Editing a nanobody against a Bacteroidales 5-formyltetrahydrofolate cyclo-ligase

This site on 5-formyltetrahydrofolate cyclo-ligase, from a Bacteroidales bacterium, combines lysines and arginines, exposed loop backbone, and aromatic and aliphatic side chains. The chemical problem is to cover such a mixed surface while giving the polar groups partners to replace the water they lose. The binder is a 120-residue nanobody. Every structure and outcome here is computed, with a prediction of the complex deciding each verdict in place of an experiment.

Target sequence: MDNLKIKELKDKKTARKYIKQLINNINPDSREKKASQVWDRVSLHPRFRNAKVVMTYWSFGDELPSHDFVLNWSFQKIILLPRIDGDNIVPVRFMGMEYMSIANKYGIIEPVGDPWQDYDKIDLVLVPALAYDHNGHRLGRGKGYYDRFLKKLNAYTIGIAFEEQILDYIPYDDNDVKIDEVIFYQPLRYIFISISL

Starting binder: QVKLQQSGGGLVQPGGSLRLSCAASESILSYVDSGWYRQAPGNQRELVATIDSAGAANYADSVKGRFTISRDNAKNTVYLQMNNLEPGDTAVYYCNLVDFISYDEADQYWGQGTQVTVSS

Computed backbone of the complex, before any changes:
Amino acid sequence: MDNLKIKELKDKKTARKYIKQLINNINPDSREKKASQVWDRVSLHPRFRNAKVVMTYWSFGDELPSHDFVLNWSFQKIILLPRIDGDNIVPVRFMGMEYMSIANKYGIIEPVGDPWQDYDKIDLVLVPALAYDHNGHRLGRGKGYYDRFLKKLNAYTIGIAFEEQILDYIPYDDNDVKIDEVIFYQPLRYIFISISL
Amino acid sequence: QVKLQQSGGGLVQPGGSLRLSCAASESILSYVDSGWYRQAPGNQRELVATIDSAGAANYADSVKGRFTISRDNAKNTVYLQMNNLEPGDTAVYYCNLVDFISYDEADQYWGQGTQVTVSS
Repeated sequence: MDNLKIKELKDKKTARKYIKQLINNINPDSREKKASQVWDRVSLHPRFRNAKVVMTYWSFGDELPSHDFVLNWSFQKIILLPRIDGDNIVPVRFMGMEYMSIANKYGIIEPVGDPWQDYDKIDLVLVPALAYDHNGHRLGRGKGYYDRFLKKLNAYTIGIAFEEQILDYIPYDDNDVKIDEVIFYQPLRYIFISISL
Repeated sequence: QVKLQQSGGGLVQPGGSLRLSCAASESILSYVDSGWYRQAPGNQRELVATIDSAGAANYADSVKGRFTISRDNAKNTVYLQMNNLEPGDTAVYYCNLVDFISYDEADQYWGQGTQVTVSS
């Protein structure tokens, strides 16, 4: 894994394409199993176990698959999903598949319903990104949605990633919001606990 | 770079069935969203069915219960099974892969189109 290429890239768009190539090299047959292992670690995390209101995401494209996690936990916790509102995201409670609708020309599905107003009650945010580093920086998919959203909260934040999305260094500036922790999974042969410092 | 090769169209009588295939040149279906669109002469291209990277399918109301989208990741192929065809289903059908960069930016790959004709 060559994180020096990120430092040498001229802009964030080029960096995103490079990282997508790394993600696309994940063995397709193992991708679902790897995702399940990451979600198992999330489900055992104290911040998740103690949370009543959790914001997560409804995966599209090459995002780490989240649908089963949302479906499985929606009966035990209040699960919020992002909906695009102009240049921002707003949290909306997941109420089941009947309350999801196609939101854009590419067929992305979003929750219908009133935006969640009680931001102080959000205990945990599970954050999607294209890549993370060990210092809590992340390379988003663009537009800055999560950077703007996370500034409105004091909730604990966990990045969700395949191990291939973990880099040594991600460039950041004053507009970028750090996350508190990243959860990923490594096979047993490479076991050591990844600790965000 | 990803190329899509479609097959399986043709002429069919009302009530008949066809299966469309769309083969991708690369092993990509596990991390893109896939879909079928159709365009009748003089109309805009319309969505028929989607299958996301996790395998979840969605359908336009006009085809629900009659059409089934599926995929075979080992063969890099997306399928559209079309049953109980009606004259209104006559169109050129296009397969599509969407490789998202962001929520509203994606690289799209389109098949060459295949004609489906349902004669009355």

Numbering runs sequentially along each chain and follows no antibody scheme. In the starting model, binder Y31, D33 and S53 hydrogen bond to the target's backbone at G61 and D62. In CDR3, F100 and Y103 lie against hydrophobic side chains, while D99, D104 and E105 pair with target lysines. Each mutant is made from the best design so far, called the reference, and compared with it. All edits are to the binder.

1. Given Y31H and D104Y, predicted binding to the target drops. In the reference, Y31 of CDR1 rests against target N24, R31 and D62 and hydrogen bonds to the N24 backbone, while D104 of CDR3 forms a salt bridge with target K143. Histidine has a shorter reach than tyrosine, and tyrosine cannot supply aspartate's charge, so either edit could be costly. The mutant cannot be placed reliably on the target, which leaves its contacts unknown. Neither edit is kept.

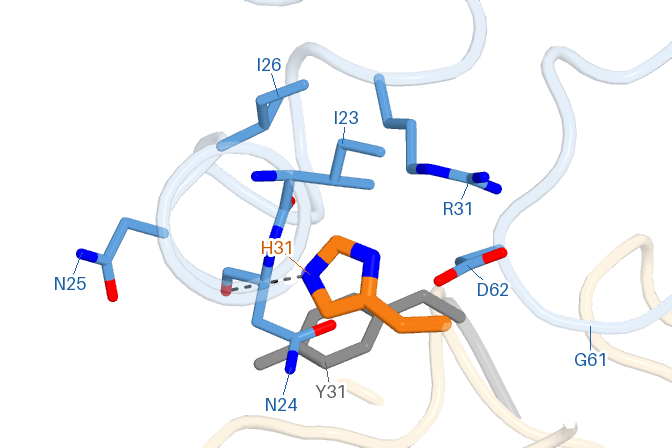
Y31H is shown near target N24, R31 and D62, with the old side chain in gray, the new one in orange and target residues in blue. In every panel, a dashed line is a polar contact in that particular model; the text counts only contacts that most of the models share.

2. D33F with Y103F, against the reference, is predicted to be weaker. Binder D33, in CDR1, hydrogen bonds to the backbone of target G61. Binder Y103 lies among target I84, N104, I108 and E110 and hydrogen bonds to E110. Phenylalanine offers no side-chain donor or acceptor at either position, a plausible cause of the decline, though the new complex is too uncertain to confirm it. The reference stands.

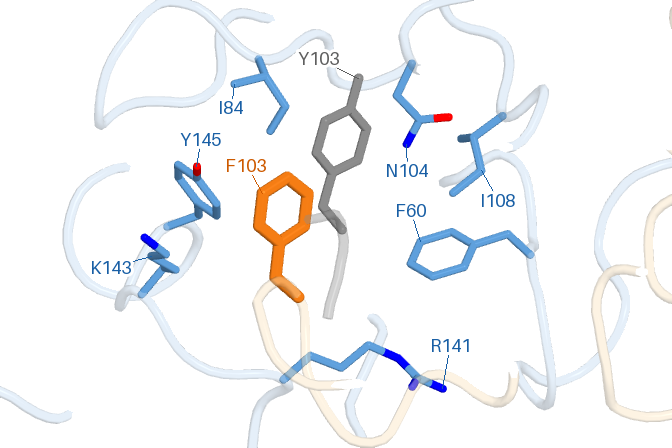
Y103F is shown with target F60, I84, N104, I108 and Y145.

3. According to the prediction, the Y31K and D99W mutant binds the target far worse than the reference. The edits remove the binder's ring beside target N24 and the carboxylate that pairs with target K20. They also make the binder more positive near a basic helix, which may outweigh any relief from separating the like charges of binder D99 and target D62. No dependable pose is available to check this, and both edits are dropped.

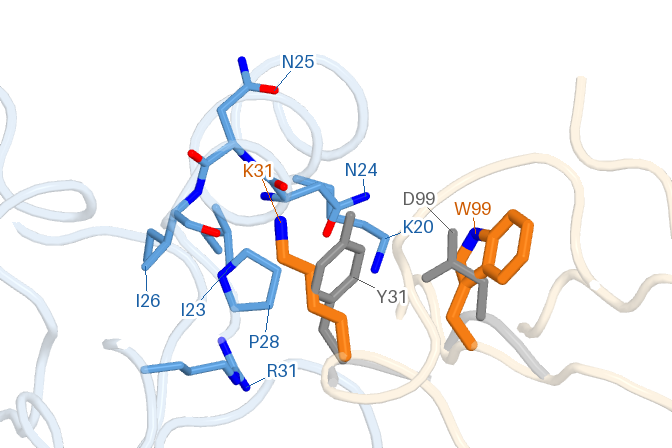
Y31K and D99W, laid onto the reference pose, are shown with target K20, N24, P28 and R31.

4. With I101P and Q108I, modelled binding falls sharply. Both positions are in CDR3, where I101 only grazes target K17, K20 and R141, and Q108 leans on target Y106. Proline removes a backbone NH and restricts the loop's shape, so it could disturb neighbours that make firmer contacts. The branched isoleucine could also be responsible, and the mutant's uncertain placement does not distinguish the two. Neither is carried forward.

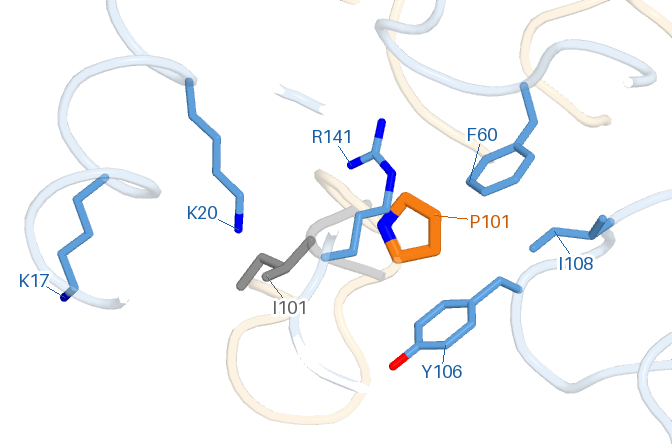
I101P is shown with target K17, K20, F60, Y106 and R141.

5. D33T with D107E, compared with the reference, gives much weaker predicted binding. Threonine can hydrogen bond, but it may not reproduce the link from binder D33 to the backbone of target G61. Binder D107, in CDR3, has only a glancing contact with target K17, and glutamate preserves its charge. Those contacts point more toward position 33, but the edits are untested separately and the mutant's pose is unresolved. The reference is unchanged.

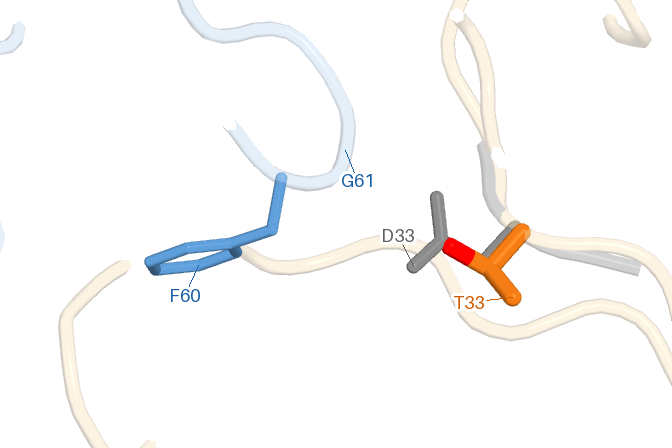
D33T, superimposed on the reference pose, is shown beside target F60 and G61.

6. The prediction has the Y31R and A106Y mutant binding far worse than the reference. Arginine replaces the ring that lies against target N24 and D62. In CDR3, the binder's small A106 sits against the target's Y106, where a second tyrosine might not fit. Without a trustworthy model of the new complex, the loss cannot be assigned to either edit, and the pair is discarded.

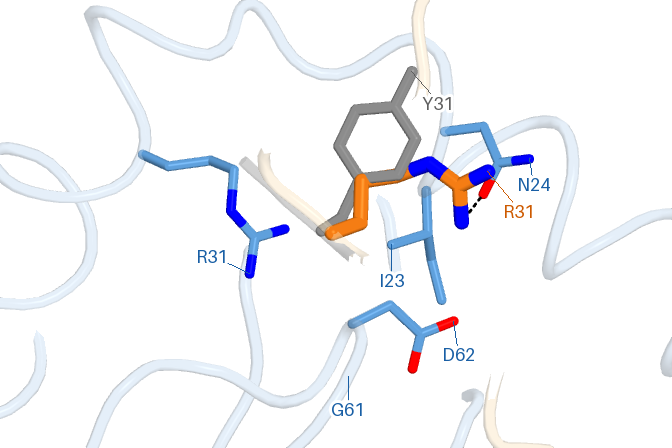
Y31R is shown with target I23, N24, R31, G61 and D62.

7. Given S30A and D99S, computed binding drops steeply. Binder S30, in CDR1, touches target P28, a contact that alanine could plausibly keep. Serine at 99, however, cannot form the salt bridge to target K20. The missing charge is the likelier explanation, although this is inferred from the reference alone because the mutant has no well-defined pose. Neither edit is retained.

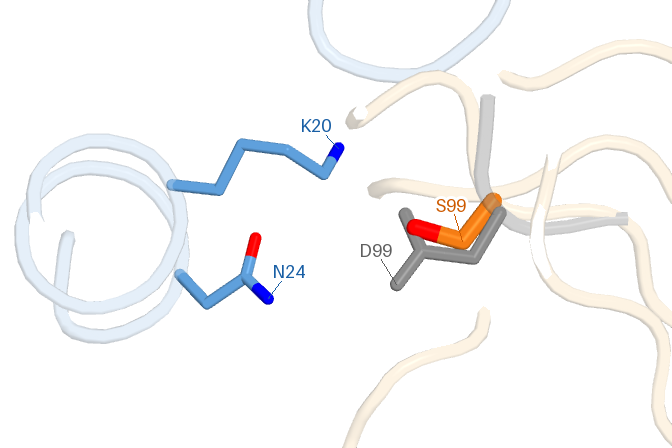
D99S, laid onto the reference pose, is shown with target K20 and N24.

8. D52L with I101Y, against the reference, is predicted to be much weaker. Binder D52, in CDR2, just brushes target H67, and binder I101 is only loosely associated with target K17, K20 and R141. These faint contacts do not explain so large a loss. Crowding by the larger side chains is possible, but the mutant cannot be positioned with confidence. The starting design remains the reference.

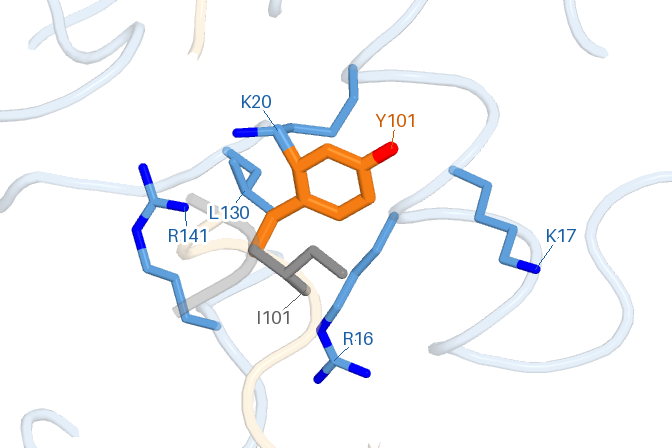
I101Y is shown with target R16, K17, K20, L130 and R141.

9. According to the prediction, the Y31E and Y103M mutant binds far worse than the reference. Both edits remove a tyrosine that combines packing with hydrogen bonding, one beside target N24 and the other beside target I108 and E110. Glutamate may also be repelled by target D62, and flexible methionine may cover less surface than a ring. The new contacts cannot be read reliably, and both edits are set aside.

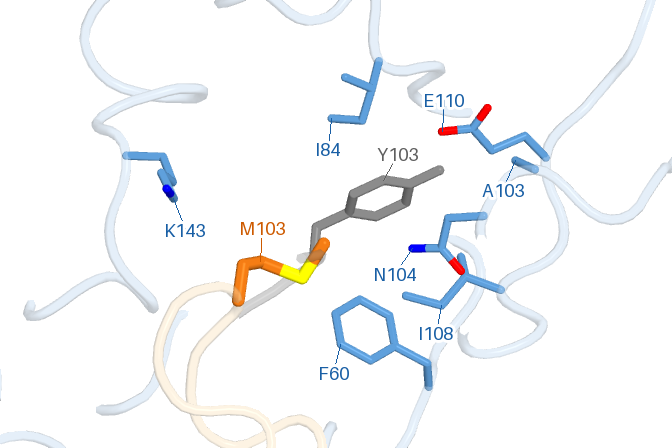
Y103M, superimposed on the reference pose, is shown with target F60, I84, N104, I108 and E110.

10. With A56F and N58L, predicted binding rises. In CDR2, A56 has no consistent contact, whereas F56 reaches target W58, H67, M97 and I109. Binder N58 touches only target I109, and leucine adds target S101 and I102. Burial of this largely nonpolar patch probably accounts for the gain, though the share of each edit is unknown. Elsewhere, binder T50 meets target I102, and binder Y103 gives up its hydrogen bonds to target N104 and E110 while gaining contact with target F60 and Y145. This mutant becomes the reference.

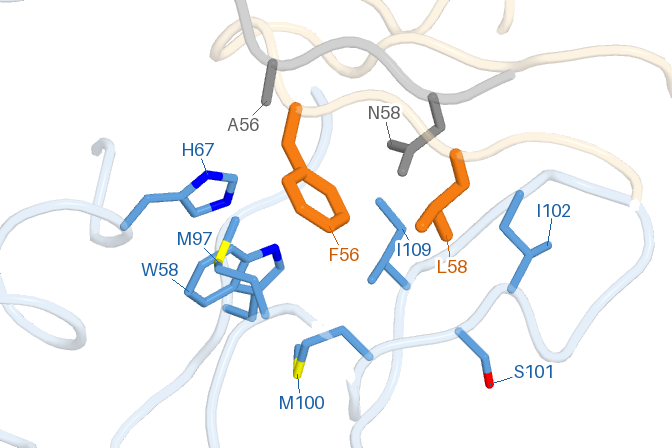
A56F and N58L are shown with target W58, H67, M97, M100, S101, I102 and I109.

11. S53L with D99S, compared with the new reference, gives much weaker modelled binding. Binder S53, in CDR2, sits against target G61 and hydrogen bonds to its backbone. Leucine removes the hydroxyl and adds bulk there, while D99S again removes the charge that pairs with target K20. Either loss could matter, and the mutant's pose is too doubtful to say more. Neither edit is kept.

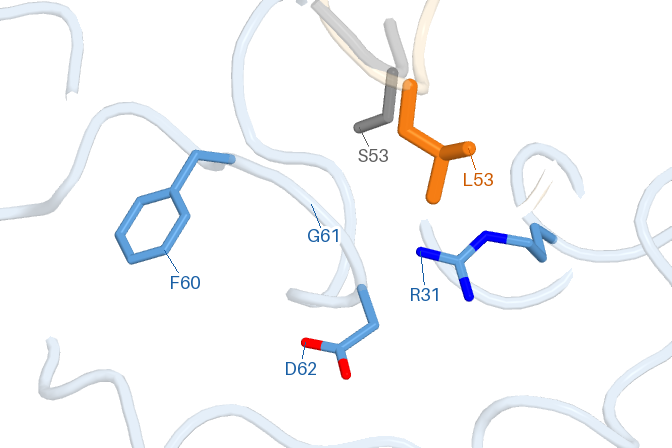
S53L is shown with target R31, F60, G61 and D62.

12. The Y31R and F100M mutant is predicted to bind far better than the reference. Binder R31 keeps the main-chain hydrogen bond with target D62 and bonds to target N24, although it loses tyrosine's bond to target I26 and brings a positive charge near target K20. Binder M100 retains contact with target F60 and a backbone bond to K20, lets go of target Y106 and I108, and adds a backbone bond to target R141. Next to it, binder I101 now also bonds to R141 through its backbone and settles against target R16 and K20.

Methionine's flexibility may let CDR3 seat more closely, but the credit belongs to the pair. Y31R also appears in mutant 6, so the accompanying edit or the background seems to matter. Both edits enter the reference.

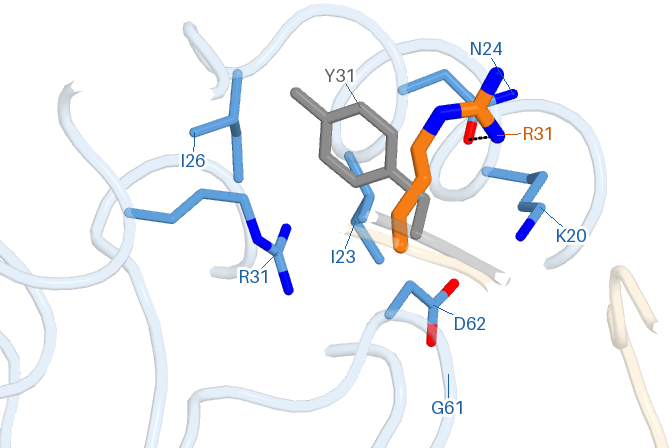
Y31R is shown with target K20, N24, I26, R31 and D62.

13. Given S53V alone, predicted binding drops. Valine still touches target G61, but serine's hydrogen bond to that backbone is gone. With no second edit involved, this suggests that the hydroxyl is valuable and that nonpolar contact does not replace it, a reading consistent with leucine in mutant 11. Serine stays.

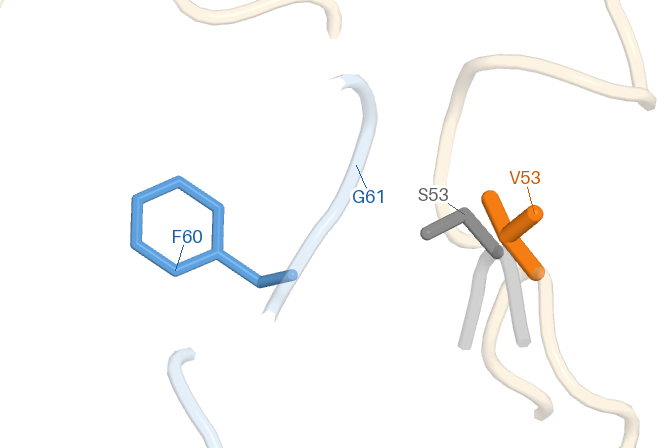
S53V is shown beside target F60 and G61.

14. D52T, against the reference, is predicted to be stronger. Binder D52 lies against target I109 in the reference, whereas threonine contacts target H67. CDR1 also gains, with binder S30 touching target P28 and making a backbone hydrogen bond to target R31, and binder D33 meeting target F60. A small, neutral, polar side chain may suit the edge of the hydrophobic patch better than a carboxylate. Leucine, in mutant 8, also removes the charge, but it is larger and comes with another edit. D52T is carried forward.

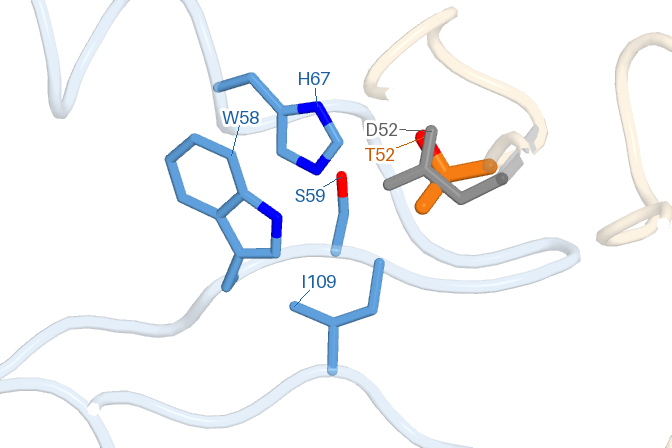
D52T is shown with target W58, S59, H67 and I109.

15. According to the prediction, the L58W and Y103W mutant binds about as well as the reference. At binder position 58, tryptophan keeps target I109 and exchanges target M100 and S101 for I102, while binder F56 also loses target M100. At 103, tryptophan preserves tyrosine's contacts and adds target F60, I84 and I108. Gains and losses may cancel, or both edits may be nearly neutral. The reference is retained.

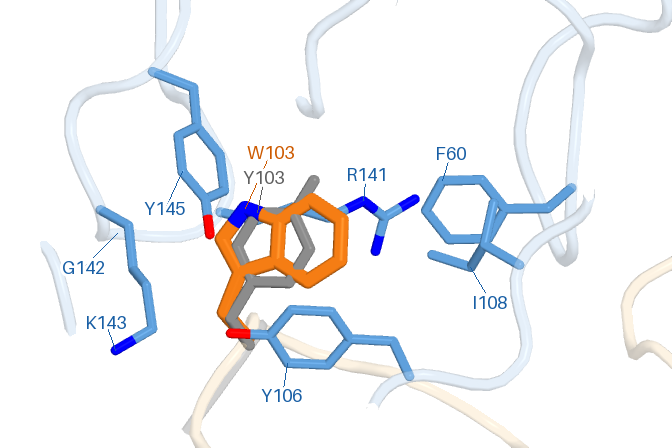
Y103W is shown with target F60, Y106, I108, R141, K143 and Y145.

16. With R31Y and L58N, which restore two starting residues, computed binding falls sharply. Binder Y31 keeps the main-chain bond with target D62 and still touches target N24, but lacks arginine's hydrogen bond to it. Binder N58 only skims target I102 and I109, where leucine rests on target M100, S101 and I109. Binder F56 also loses target M100 and I109, and binder I101 loses target K20. The pair R31 and L58 appears to support other parts of the interface, though their contributions are not separated. Both stay.

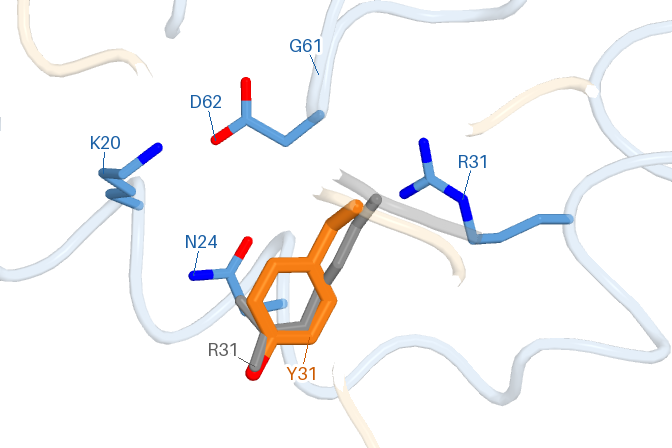
R31Y is shown with target K20, N24, R31, G61 and D62.

The best design overall is mutant 14, which carries Y31R, D52T, A56F, N58L and F100M. Its interface is modelled with confidence, and it is predicted to bind far better than the starting nanobody.

Final binder: QVKLQQSGGGLVQPGGSLRLSCAASESILSRVDSGWYRQAPGNQRELVATITSAGFALYADSVKGRFTISRDNAKNTVYLQMNNLEPGDTAVYYCNLVDMISYDEADQYWGQGTQVTVSS

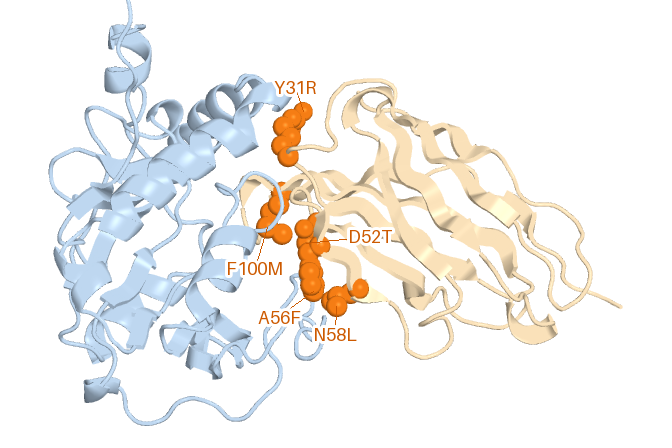
The final complex is shown with the target in pale blue, the binder in pale orange and the side chains that differ from the start as orange spheres.

The predictions favor a binder that covers the target's W58, M97, M100 and I109 patch with hydrophobic side chains, here F56 and L58, and has a small, neutral threonine beside them at 52. At the backbone of target G61 they favor short hydrogen-bonding residues, binder S53 and D33. They also favor binder R31 and M100 together, with arginine against target N24 and D62 and the CDR3 backbone bonded to target K20 and R141. An aromatic residue at binder 103 lies against target Y106, R141, K143 and Y145, while the acidic D99, D104 and E105 pair with target K20, K143 and K17, respectively.

The clearest thing to avoid is a nonpolar replacement for binder S53. Every mutant that replaces binder D33, D99 or D104, or puts proline or tyrosine at 101, also has weaker predicted binding, though these warnings rest on paired edits. Enlarging both 58 and 103 to tryptophan brings no predicted benefit.